# Editing a minibinder against a Steinernema cystatin domain-containing protein

The target is a cystatin domain-containing protein from Steinernema, possibly a single domain of it: MKTLCPLLCLLLTVASAQLPGGWVDADPYSKVIQDIAWKSVEVVNERHQNENFYLVPMEVREAKYQIVAGVRYKLTVAYGYSDCSKQNMRPVDVGKANCPPGNCLTRVTHKILAWLKPWQNFTQITVLE

The starting design is a 63-residue minibinder: QSLAELIDELLEKLFNLIIELGRENGELSEEFIEMAMEFMAALGKEFRRIIHHFHHHHHDDDQ

Predicted structure:
């Protein structure tokens, strides 16, 4: 009857598997996450400078958040080409109301990180891949 | 160091406290986080307004 050690090992492994500070699944359709996806347009399109039309978010395929020094969102976003020409518009002018997705079926996927500190009015968005 | 930096540190700690209370009460959800962020944004805006008032008042007094 030496079952105490295996039980203790199991409890320790369960405790280790639940360490705080990991990424938590989020609703891709939430307002905050959709707003972040649209705010990513400028930084994402900087990686696509040789293209004539702005990429805009079509679908957030995965969303996670982490609360470390504010809130951090990690999104996997599928982008599609809009009818908004880079020759006629600045990136700051690209928004959901004036640059809806076009009919092109091509999708470009990026993973982005957004770091928000609301009390500072701070938002930083970077492209991870 | 400065008043603005001190207030920024306090607001960050307040945000962490709000989140921890939500977590301990089993109320931590995306809705709760969004409401906490909106509250902290509004609070930060009010403190920036107050800091601008102190700078204006202090400048006027330094004849």
């Amino acid at each position: 009857m030496k079952t105490l050690c295996p039980l203790l090992c199991l409890l320790l492994t369960v405790a280790s598997a639940q360490l705080p500070g990991g990424w938590v699944d989020a609703d891709p359709y939430s307002k905050v996450i959709q707003d972040i996806a649209w705010k990513s347009v400028e930084v994402v399109n900087e990686r696509h400078q040789n293209e004539n039309f702005y990429l805009v978010p079509m679908e957030v395929r995965e969303a996670k958040y982490q609360i470390v020094a504010g809130v951090r969102y990690k999104l996997t976003v599928a982008y599609g080409y809009s009818d908004c020409s880079k020759q006629n518009m600045r990136p700051v002018d690209v928004g959901k109301a004036n640059c809806p997705p076009g009919n092109c079926l091509t999708r470009v996927t990026h993973k982005i990180l957004a770091w928000l500190k609301p009390w500072q009015n701070f938002t930083q968005i970077t492209v991870l891949e | 160091q400065s008043l603005a930096e001190l207030i920024d540190e306090l607001l960050e700690k307040l945000f962490n406290l709000i989140i921890e209370l939500g977590r301990e009460n089993g109320e931590l959800s995306e809705e709760f986080i969004e409401m906490a962020m909106e509250f902290m944004a509004a609070l930060g805006k009010e403190f920036r307004r107050i800091i601008h008032h102190f700078h204006h008042h202090h400048h006027d007094d330094d004849q």

The site on the target includes the helical residues Val32 and Ile33 and the strand residues Tyr65, Ile67, Val71, Tyr73, Leu116 and Asn121. Loops contribute Ala26, Asp27, Ser30, Val68 to Gly70, and Pro118 to Gln120. The binder meets this surface with two helices.

All structures and binding effects here are computational predictions, with no experimental measurement behind them. Every edit is in the binder, and each candidate is built from and compared with the current lead, initially the starting design.

## 1. Positions 11, 34 and 41

What happens on changing leucine 11 to isoleucine, glutamate 34 to arginine and alanine 41 to leucine?

Prediction: The combination is computed to be strongly unfavorable and is dropped. In the current lead, these positions rest against the target's Trp119, Val32 and Pro118, respectively. The candidate has no reliable bound arrangement, so its contacts cannot be read. Leucine may crowd the space that alanine fits, but any of the edits could be responsible.

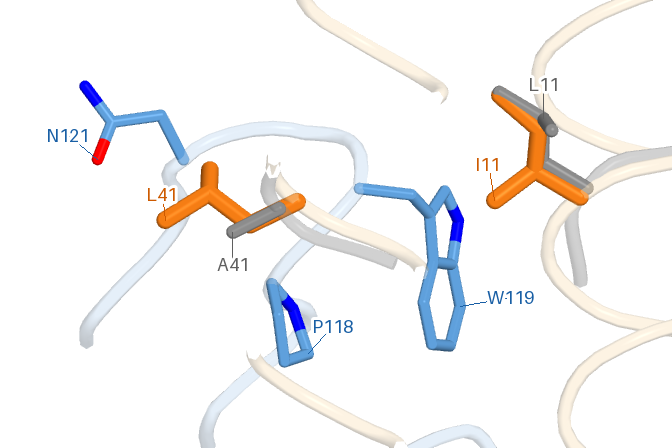
Alanine 41 to leucine and leucine 11 to isoleucine are overlaid on the earlier pose near Pro118, Trp119 and Asn121, with old side chains gray, new ones orange and target residues blue. In every panel, a dashed line is a polar contact in that particular model; a bond that most other predictions lack is treated as absent in the text.

## 2. Positions 30 and 48

How does the binder respond to changing glutamate 30 to leucine and arginine 48 to isoleucine?

Prediction: This pair is computed to be unfavorable, and the current lead stays. Binder Glu30 and Arg48 hydrogen-bond to the target backbone at Asp27 and Trp119, respectively. Leu30 instead lies against the target's Ala26, Ile33 and Tyr65, while Ile48 makes no lasting contact. The new hydrophobic packing apparently cannot repay the lost hydrogen bonds.

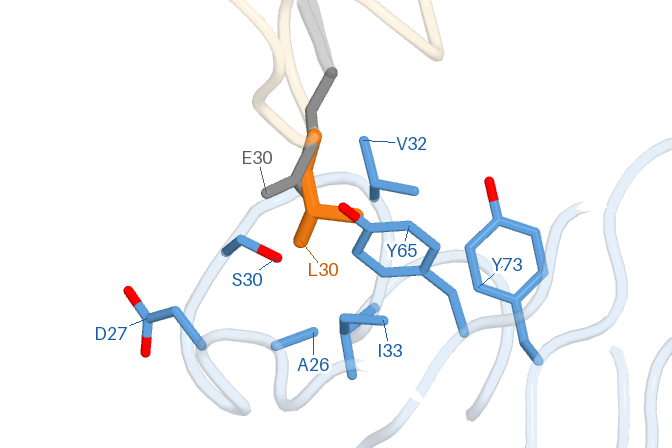
Glutamate 30 to leucine is shown among the target's Ala26, Asp27, Ile33 and Tyr65.

## 3. Positions 19, 30 and 34

What follows from changing isoleucine 19 to threonine, glutamate 30 to aspartate and glutamate 34 to alanine?

Prediction: The set is computed to be neutral and is not kept. Binder Thr19 still meets target Ile67, and Asp30 preserves the bond to the backbone of target Asp27, although their negative charges sit close together. Ala34 only grazes target Val32. The pose shifts and binder Ile33 leaves target Ile67, with no evident net cost.

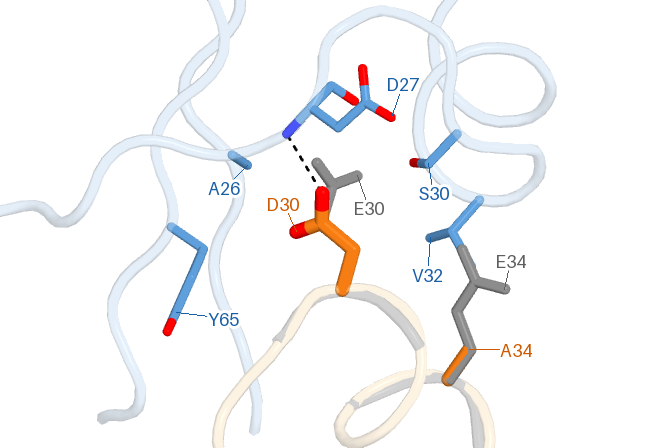
Glutamate 30 to aspartate and glutamate 34 to alanine appear near target Asp27, Ser30 and Val32, with the old binder overlaid on the new pose.

## 4. Positions 30, 34 and 37

What is the effect of changing glutamate 30 to tryptophan, glutamate 34 to valine and methionine 37 to phenylalanine?

Prediction: Together they are computed to be strongly unfavorable and are discarded. Binder Trp30 spreads onto the target's Ser30, Ile33, Tyr65 and Tyr73 but loses the hydrogen bond to Asp27. Val34 stays on target Val32, while Phe37 trades that residue for target Leu116. Broader contact need not mean better fit: rigid rings may sit poorly where flexible chains did well.

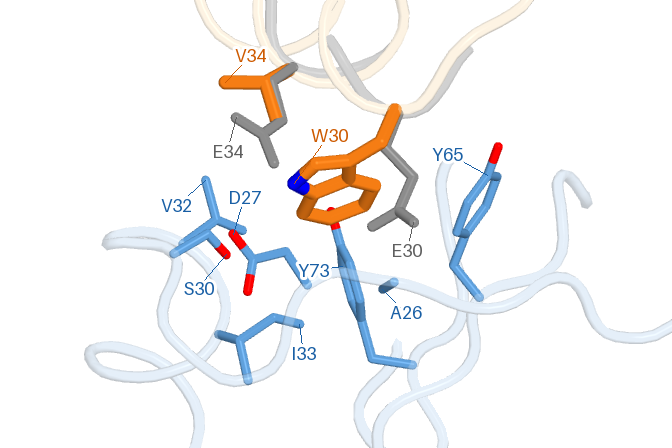
Glutamate 30 to tryptophan and glutamate 34 to valine are drawn near target Asp27, Val32, Tyr65 and Tyr73, with the old binder overlaid on the new pose.

## 5. Positions 30 and 33

What happens on changing glutamate 30 to glutamine and isoleucine 33 to valine?

Prediction: The pair is computed to be favorable, and this candidate becomes the current lead. Binder Gln30 keeps the bond to the backbone of target Asp27 and adds a backbone hydrogen bond with target Tyr65. Its neutral amide can both donate and accept hydrogen bonds, and it removes a negative charge beside an acidic residue.

The smaller Val33 still contacts target Tyr65 and Ile67. Nearby, binder Glu34 gains a hydrogen bond to target Ser30, and Met37 moves from target Val32 toward Tyr73 and Leu116. The helix seems better seated, though the credit cannot be divided between the edits.

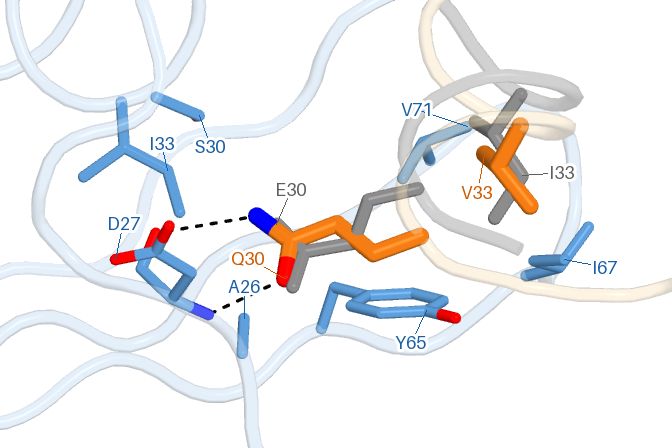
Glutamate 30 to glutamine and isoleucine 33 to valine face target Asp27, Tyr65 and Ile67.

## 6. Positions 28 and 40

How does a candidate fare after changing leucine 28 to aspartate and methionine 40 to isoleucine?

Prediction: No clear change is computed, so the current lead stands. In the binder's loop, Asp28 gives up leucine's contact with target Ile67 and just brushes Tyr65. Ile40 keeps methionine's contact with target Trp119 and adds Pro118. A loss and a gain may cancel, or both may be minor.

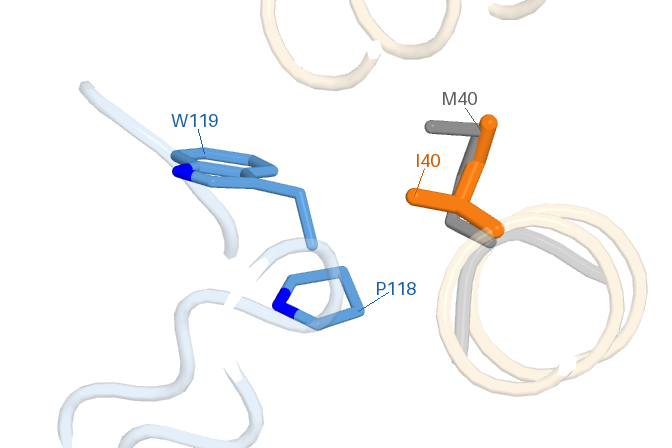
Methionine 40 to isoleucine is shown beside target Pro118 and Trp119.

## 7. Positions 4, 41 and 61

What comes of changing alanine 4 to lysine, alanine 41 to glycine and aspartate 61 to proline?

Prediction: These edits are computed to be neutral and are left behind. Positions 4 and 61 have no stable target contact before or after. Without alanine's methyl group, Gly41 only skims target Pro118 and Trp119, while binder Glu12 gains a salt bridge to target Lys117. A smaller residue at 41 appears tolerable in this setting.

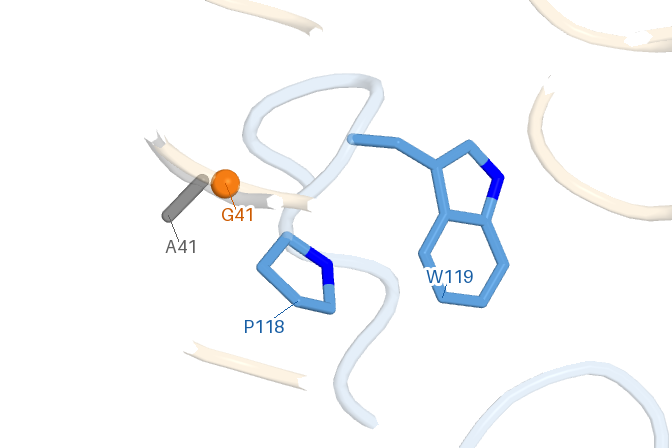
Alanine 41 to glycine is drawn next to target Pro118 and Trp119.

## 8. Positions 30 and 40

What results from changing glutamine 30 to alanine and methionine 40 to leucine?

Prediction: The result is computed to be unfavorable, so neither edit is kept. Binder Ala30 touches target Ala26 and Tyr65 but loses the hydrogen bonds made by Gln30. Leu40 still lies on target Trp119, making position 30 the likelier cause. Binder Met37 also leaves target Leu116, and a new bond from Glu12 to target Gln120 does not compensate.

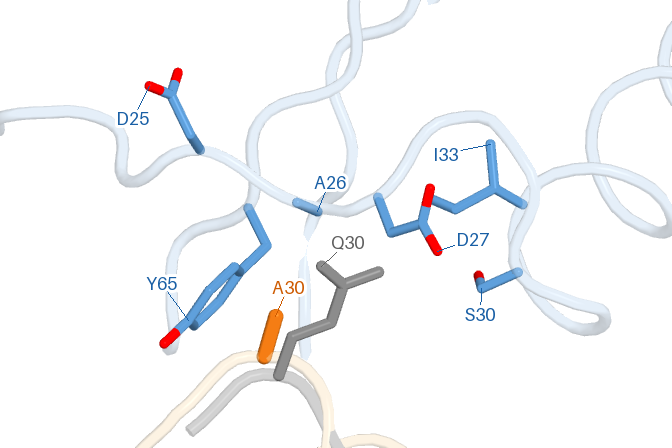
Glutamine 30 to alanine appears near target Ala26, Asp27 and Tyr65.

## 9. Positions 30, 33 and 48

What happens on changing glutamine 30 to glutamate, valine 33 to isoleucine and arginine 48 to lysine?

Prediction: This candidate is computed to be unfavorable and is set aside. Restoring the original residues at 30 and 33 undoes the contacts gained in candidate 5, including the hydrogen bond with target Tyr65. Lys48, though still positive, fails to reproduce arginine's bond to the backbone of target Trp119. These losses probably outweigh new bonds from binder Asp8 to target Trp119 and Gln120.

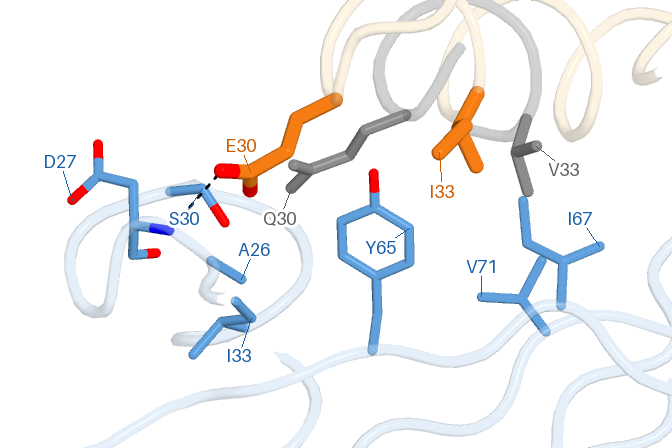
Glutamine 30 to glutamate and valine 33 to isoleucine are shown against target Asp27, Tyr65 and Ile67.

## 10. Positions 15, 33 and 37

What is the effect of changing phenylalanine 15 to asparagine, valine 33 to glycine and methionine 37 to phenylalanine?

Prediction: A strongly unfavorable effect is computed, and the current lead remains. These residues normally cover a largely hydrophobic surface that includes the target's Ile67, Val71, Pro118 and Trp119. The candidate yields no trustworthy pose. Plausibly, asparagine is too small and polar, glycine leaves a gap and destabilizes the helix, and phenylalanine fits less readily than methionine.

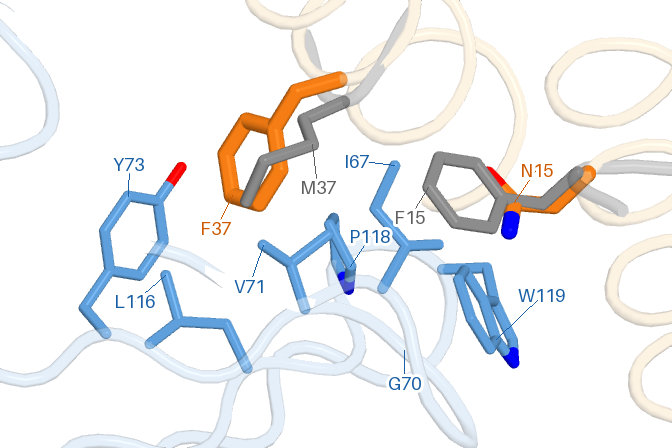
Methionine 37 to phenylalanine and phenylalanine 15 to asparagine are overlaid on the earlier pose near target Val71, Tyr73, Pro118 and Trp119.

## 11. Positions 8, 15 and 29

How does the binder respond to changing aspartate 8 to asparagine, phenylalanine 15 to tryptophan and serine 29 to threonine?

Prediction: The combination is computed to be favorable, and all three edits pass into the current lead. Binder Trp15 retains phenylalanine's contacts with target Gly70, Val71 and Trp119, extends to Ile67, and hydrogen-bonds to the backbone of Val68. Tryptophan offers a larger ring with an NH donor, which suits a hydrophobic patch bordered by backbone.

Like their predecessors, Asn8 rests on target Gln120 and Thr29 grazes target Tyr65, a residue that binder Val33 now leaves. Trp15 is the likeliest source of the gain, although it is not tested alone.

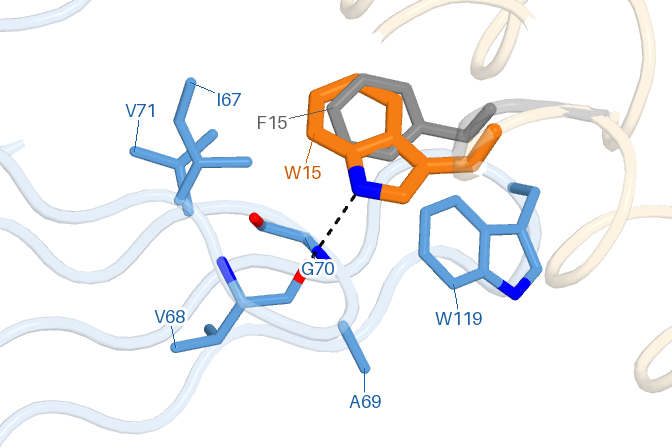
Phenylalanine 15 to tryptophan is shown among target Ile67, Val68, Gly70, Val71 and Trp119.

## 12. Positions 38 and 54

What follows from changing glutamate 38 to lysine and phenylalanine 54 to tyrosine?

Prediction: The pair is computed to be neutral and is not adopted. Neither position in the second helix engages the target steadily, before or after. Even a charge reversal seems to matter little without a partner across the interface.

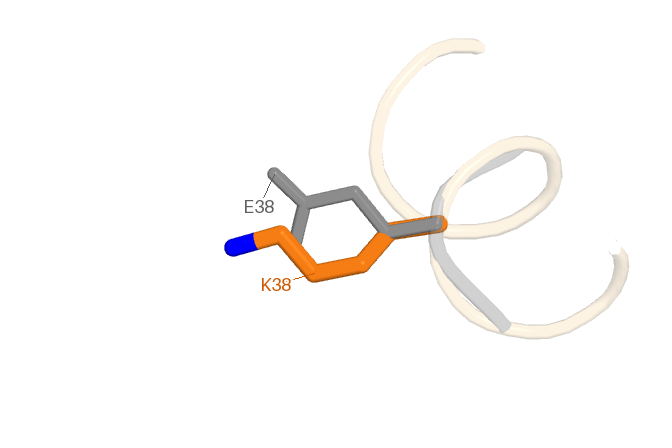
Glutamate 38 to lysine is shown with no target residue close enough to draw.

## 13. Positions 8, 58 and 61

What comes of changing asparagine 8 to aspartate, histidine 58 to asparagine and aspartate 61 to proline?

Prediction: The computed effect is negligible, leaving the current lead in place. Binder Asp8 meets target Gln120 just as Asn8 does, and positions 58 and 61 remain without lasting contacts. This suggests that the edit at position 8 contributes little to the gain in candidate 11.

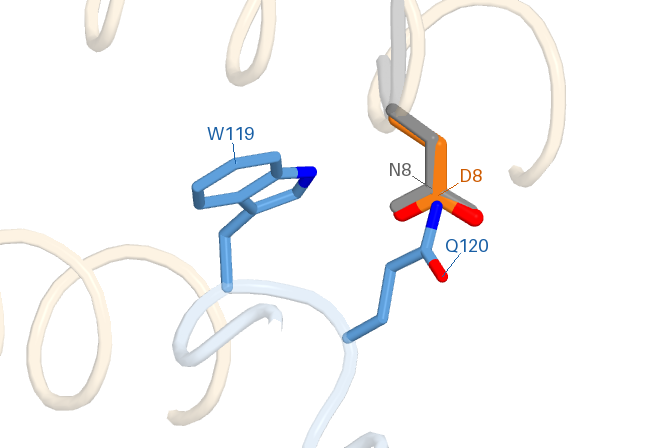
Asparagine 8 to aspartate appears beside target Trp119 and Gln120.

## 14. Positions 51, 54 and 61

What happens on changing isoleucine 51 to valine, phenylalanine 54 to tyrosine and aspartate 61 to proline?

Prediction: This set is computed to be neutral and is not carried forward. All three positions lie toward the binder's C-terminus, and none holds a contact with the target in either design, which probably explains the indifference.

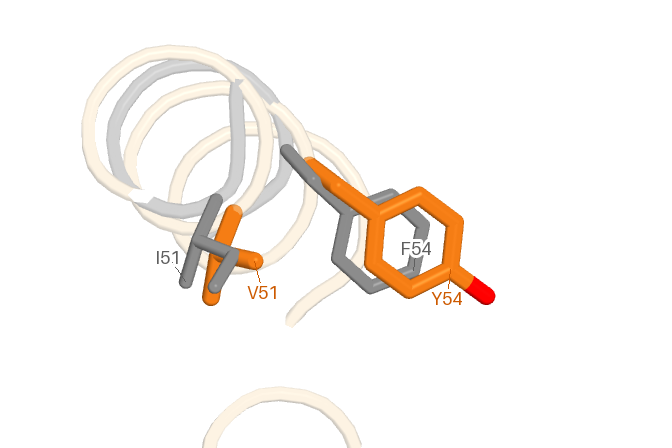
Isoleucine 51 to valine and phenylalanine 54 to tyrosine are shown with no target residue in drawing range.

## 15. Positions 8 and 16

What results from changing asparagine 8 to aspartate and asparagine 16 to aspartate?

Prediction: Binding is computed to be essentially unchanged, and the current lead holds. Position 8 stays against target Gln120, and position 16 only brushes target Val68 with either residue. These peripheral positions appear to accept an amide or an acid equally well.

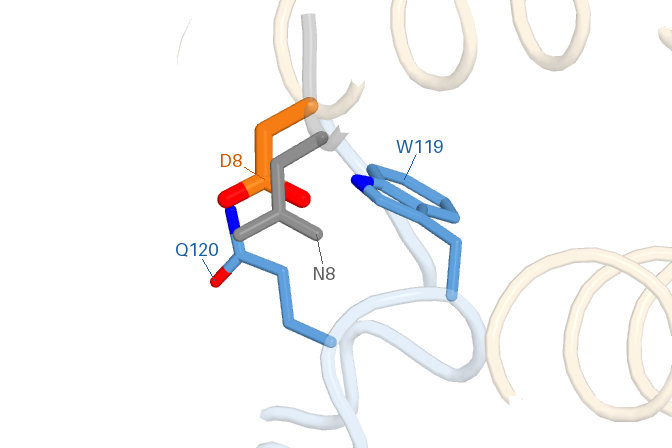
Asparagine 8 to aspartate is drawn near target Trp119 and Gln120.

## 16. Positions 11, 33 and 34

How does a candidate fare after changing leucine 11 to lysine, valine 33 to alanine and glutamate 34 to methionine?

Prediction: It is computed to be strongly unfavorable and is dropped. No dependable complex emerges, so the explanation rests on the old contacts. Lysine puts a charge where leucine covers target Trp119, alanine offers less surface to target Ile67, and methionine cannot replace glutamate's hydrogen bond to target Ser30. Any of these could contribute.

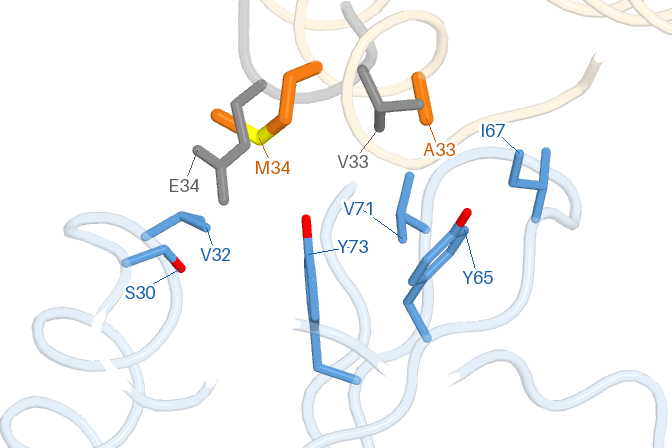
Glutamate 34 to methionine and valine 33 to alanine are shown near target Ser30, Val32 and Ile67.

## 17. Positions 21 and 49

What is the effect of changing leucine 21 to alanine and arginine 49 to lysine?

Prediction: A neutral effect is computed, and the edits are not retained. Neither the old nor the new side chains make persistent target contacts. The same swap of arginine for lysine removes a hydrogen bond at neighboring position 48, but here there is none with the target to lose.

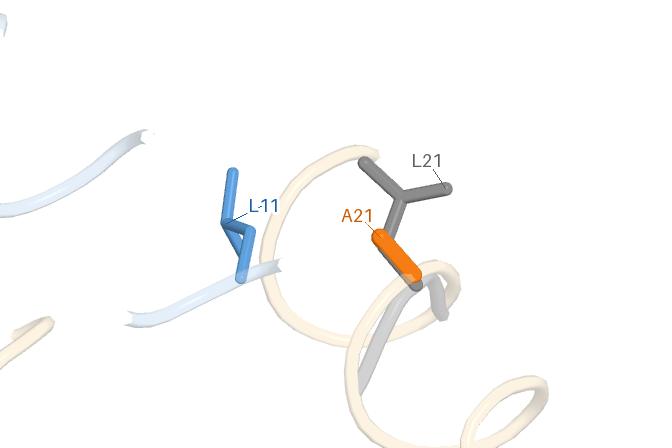
Leucine 21 to alanine appears near the target's Leu11, with the old binder overlaid on the new pose.

## 18. Positions 33 and 41

What happens on changing valine 33 to isoleucine and alanine 41 to isoleucine?

Prediction: The pair is computed to be unfavorable, and the current lead stays. Binder Ile33 adds contact with target Tyr65, and Ile41 remains on target Pro118. However, binder Trp15 loses both target Ile67 and its bond to Val68, and Ile19 also leaves Ile67. Trp15 and Met40 now touch target Pro118. The extra bulk may push the first helix out of its preferred seat.

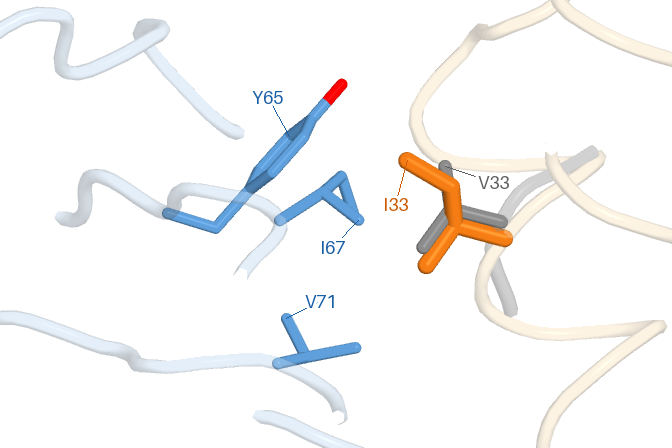
Valine 33 to isoleucine is shown beside target Tyr65, Ile67 and Val71.

## The resulting design

The best design overall is candidate 11: QSLAELINELLEKLWNLIIELGRENGELTQEFVEMAMEFMAALGKEFRRIIHHFHHHHHDDDQ

It differs from the start by Asn8, Trp15, Thr29, Gln30 and Val33. It is computed to be far more favorable than the starting design, and its interface is predicted with confidence.

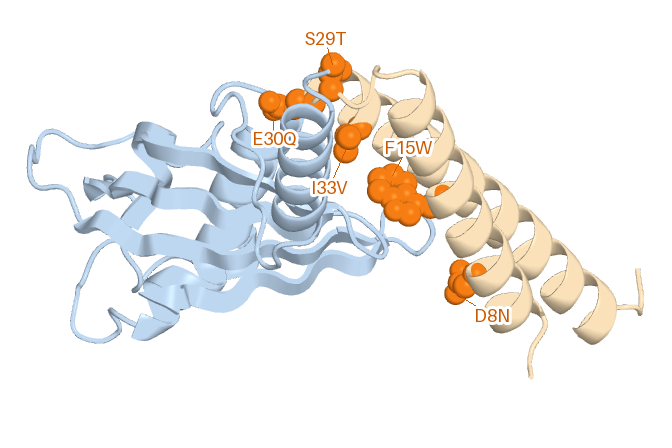
The whole final complex shows the target in pale blue and the binder in pale orange, with side chains that differ from the start as orange spheres.

## What this target wants from a binder

The predictions favor a hydrophobic center with well-placed hydrogen bonds to the target's backbone, though most evidence comes from combined edits. Binder position 15 is best served by tryptophan, which spans target Ile67 to Trp119 and bonds to Val68. Flexible Met37 fits against the target's Val71, Tyr73, Leu116 and Pro118. Binder Leu11 and Met40 cover target Trp119, while Ile19 and a compact Val33 meet target Ile67. Position 41 should stay small beside target Pro118.

At the edges, the predictions favor binder Gln30 for its bonds with target Asp27 and Tyr65, and Arg48 for the backbone of target Trp119. Glu34 bonds to target Ser30, although an earlier design tolerates alanine there. Positions 8 and 16 and the C-terminal stretch accept the substitutions tried.

The edits to avoid are those found in candidates computed to be unfavorable: nonpolar residues at 30, replacement of Arg48 or Leu11, a small polar residue at 15, anything smaller than valine at 33, phenylalanine at 37 and added bulk at 41.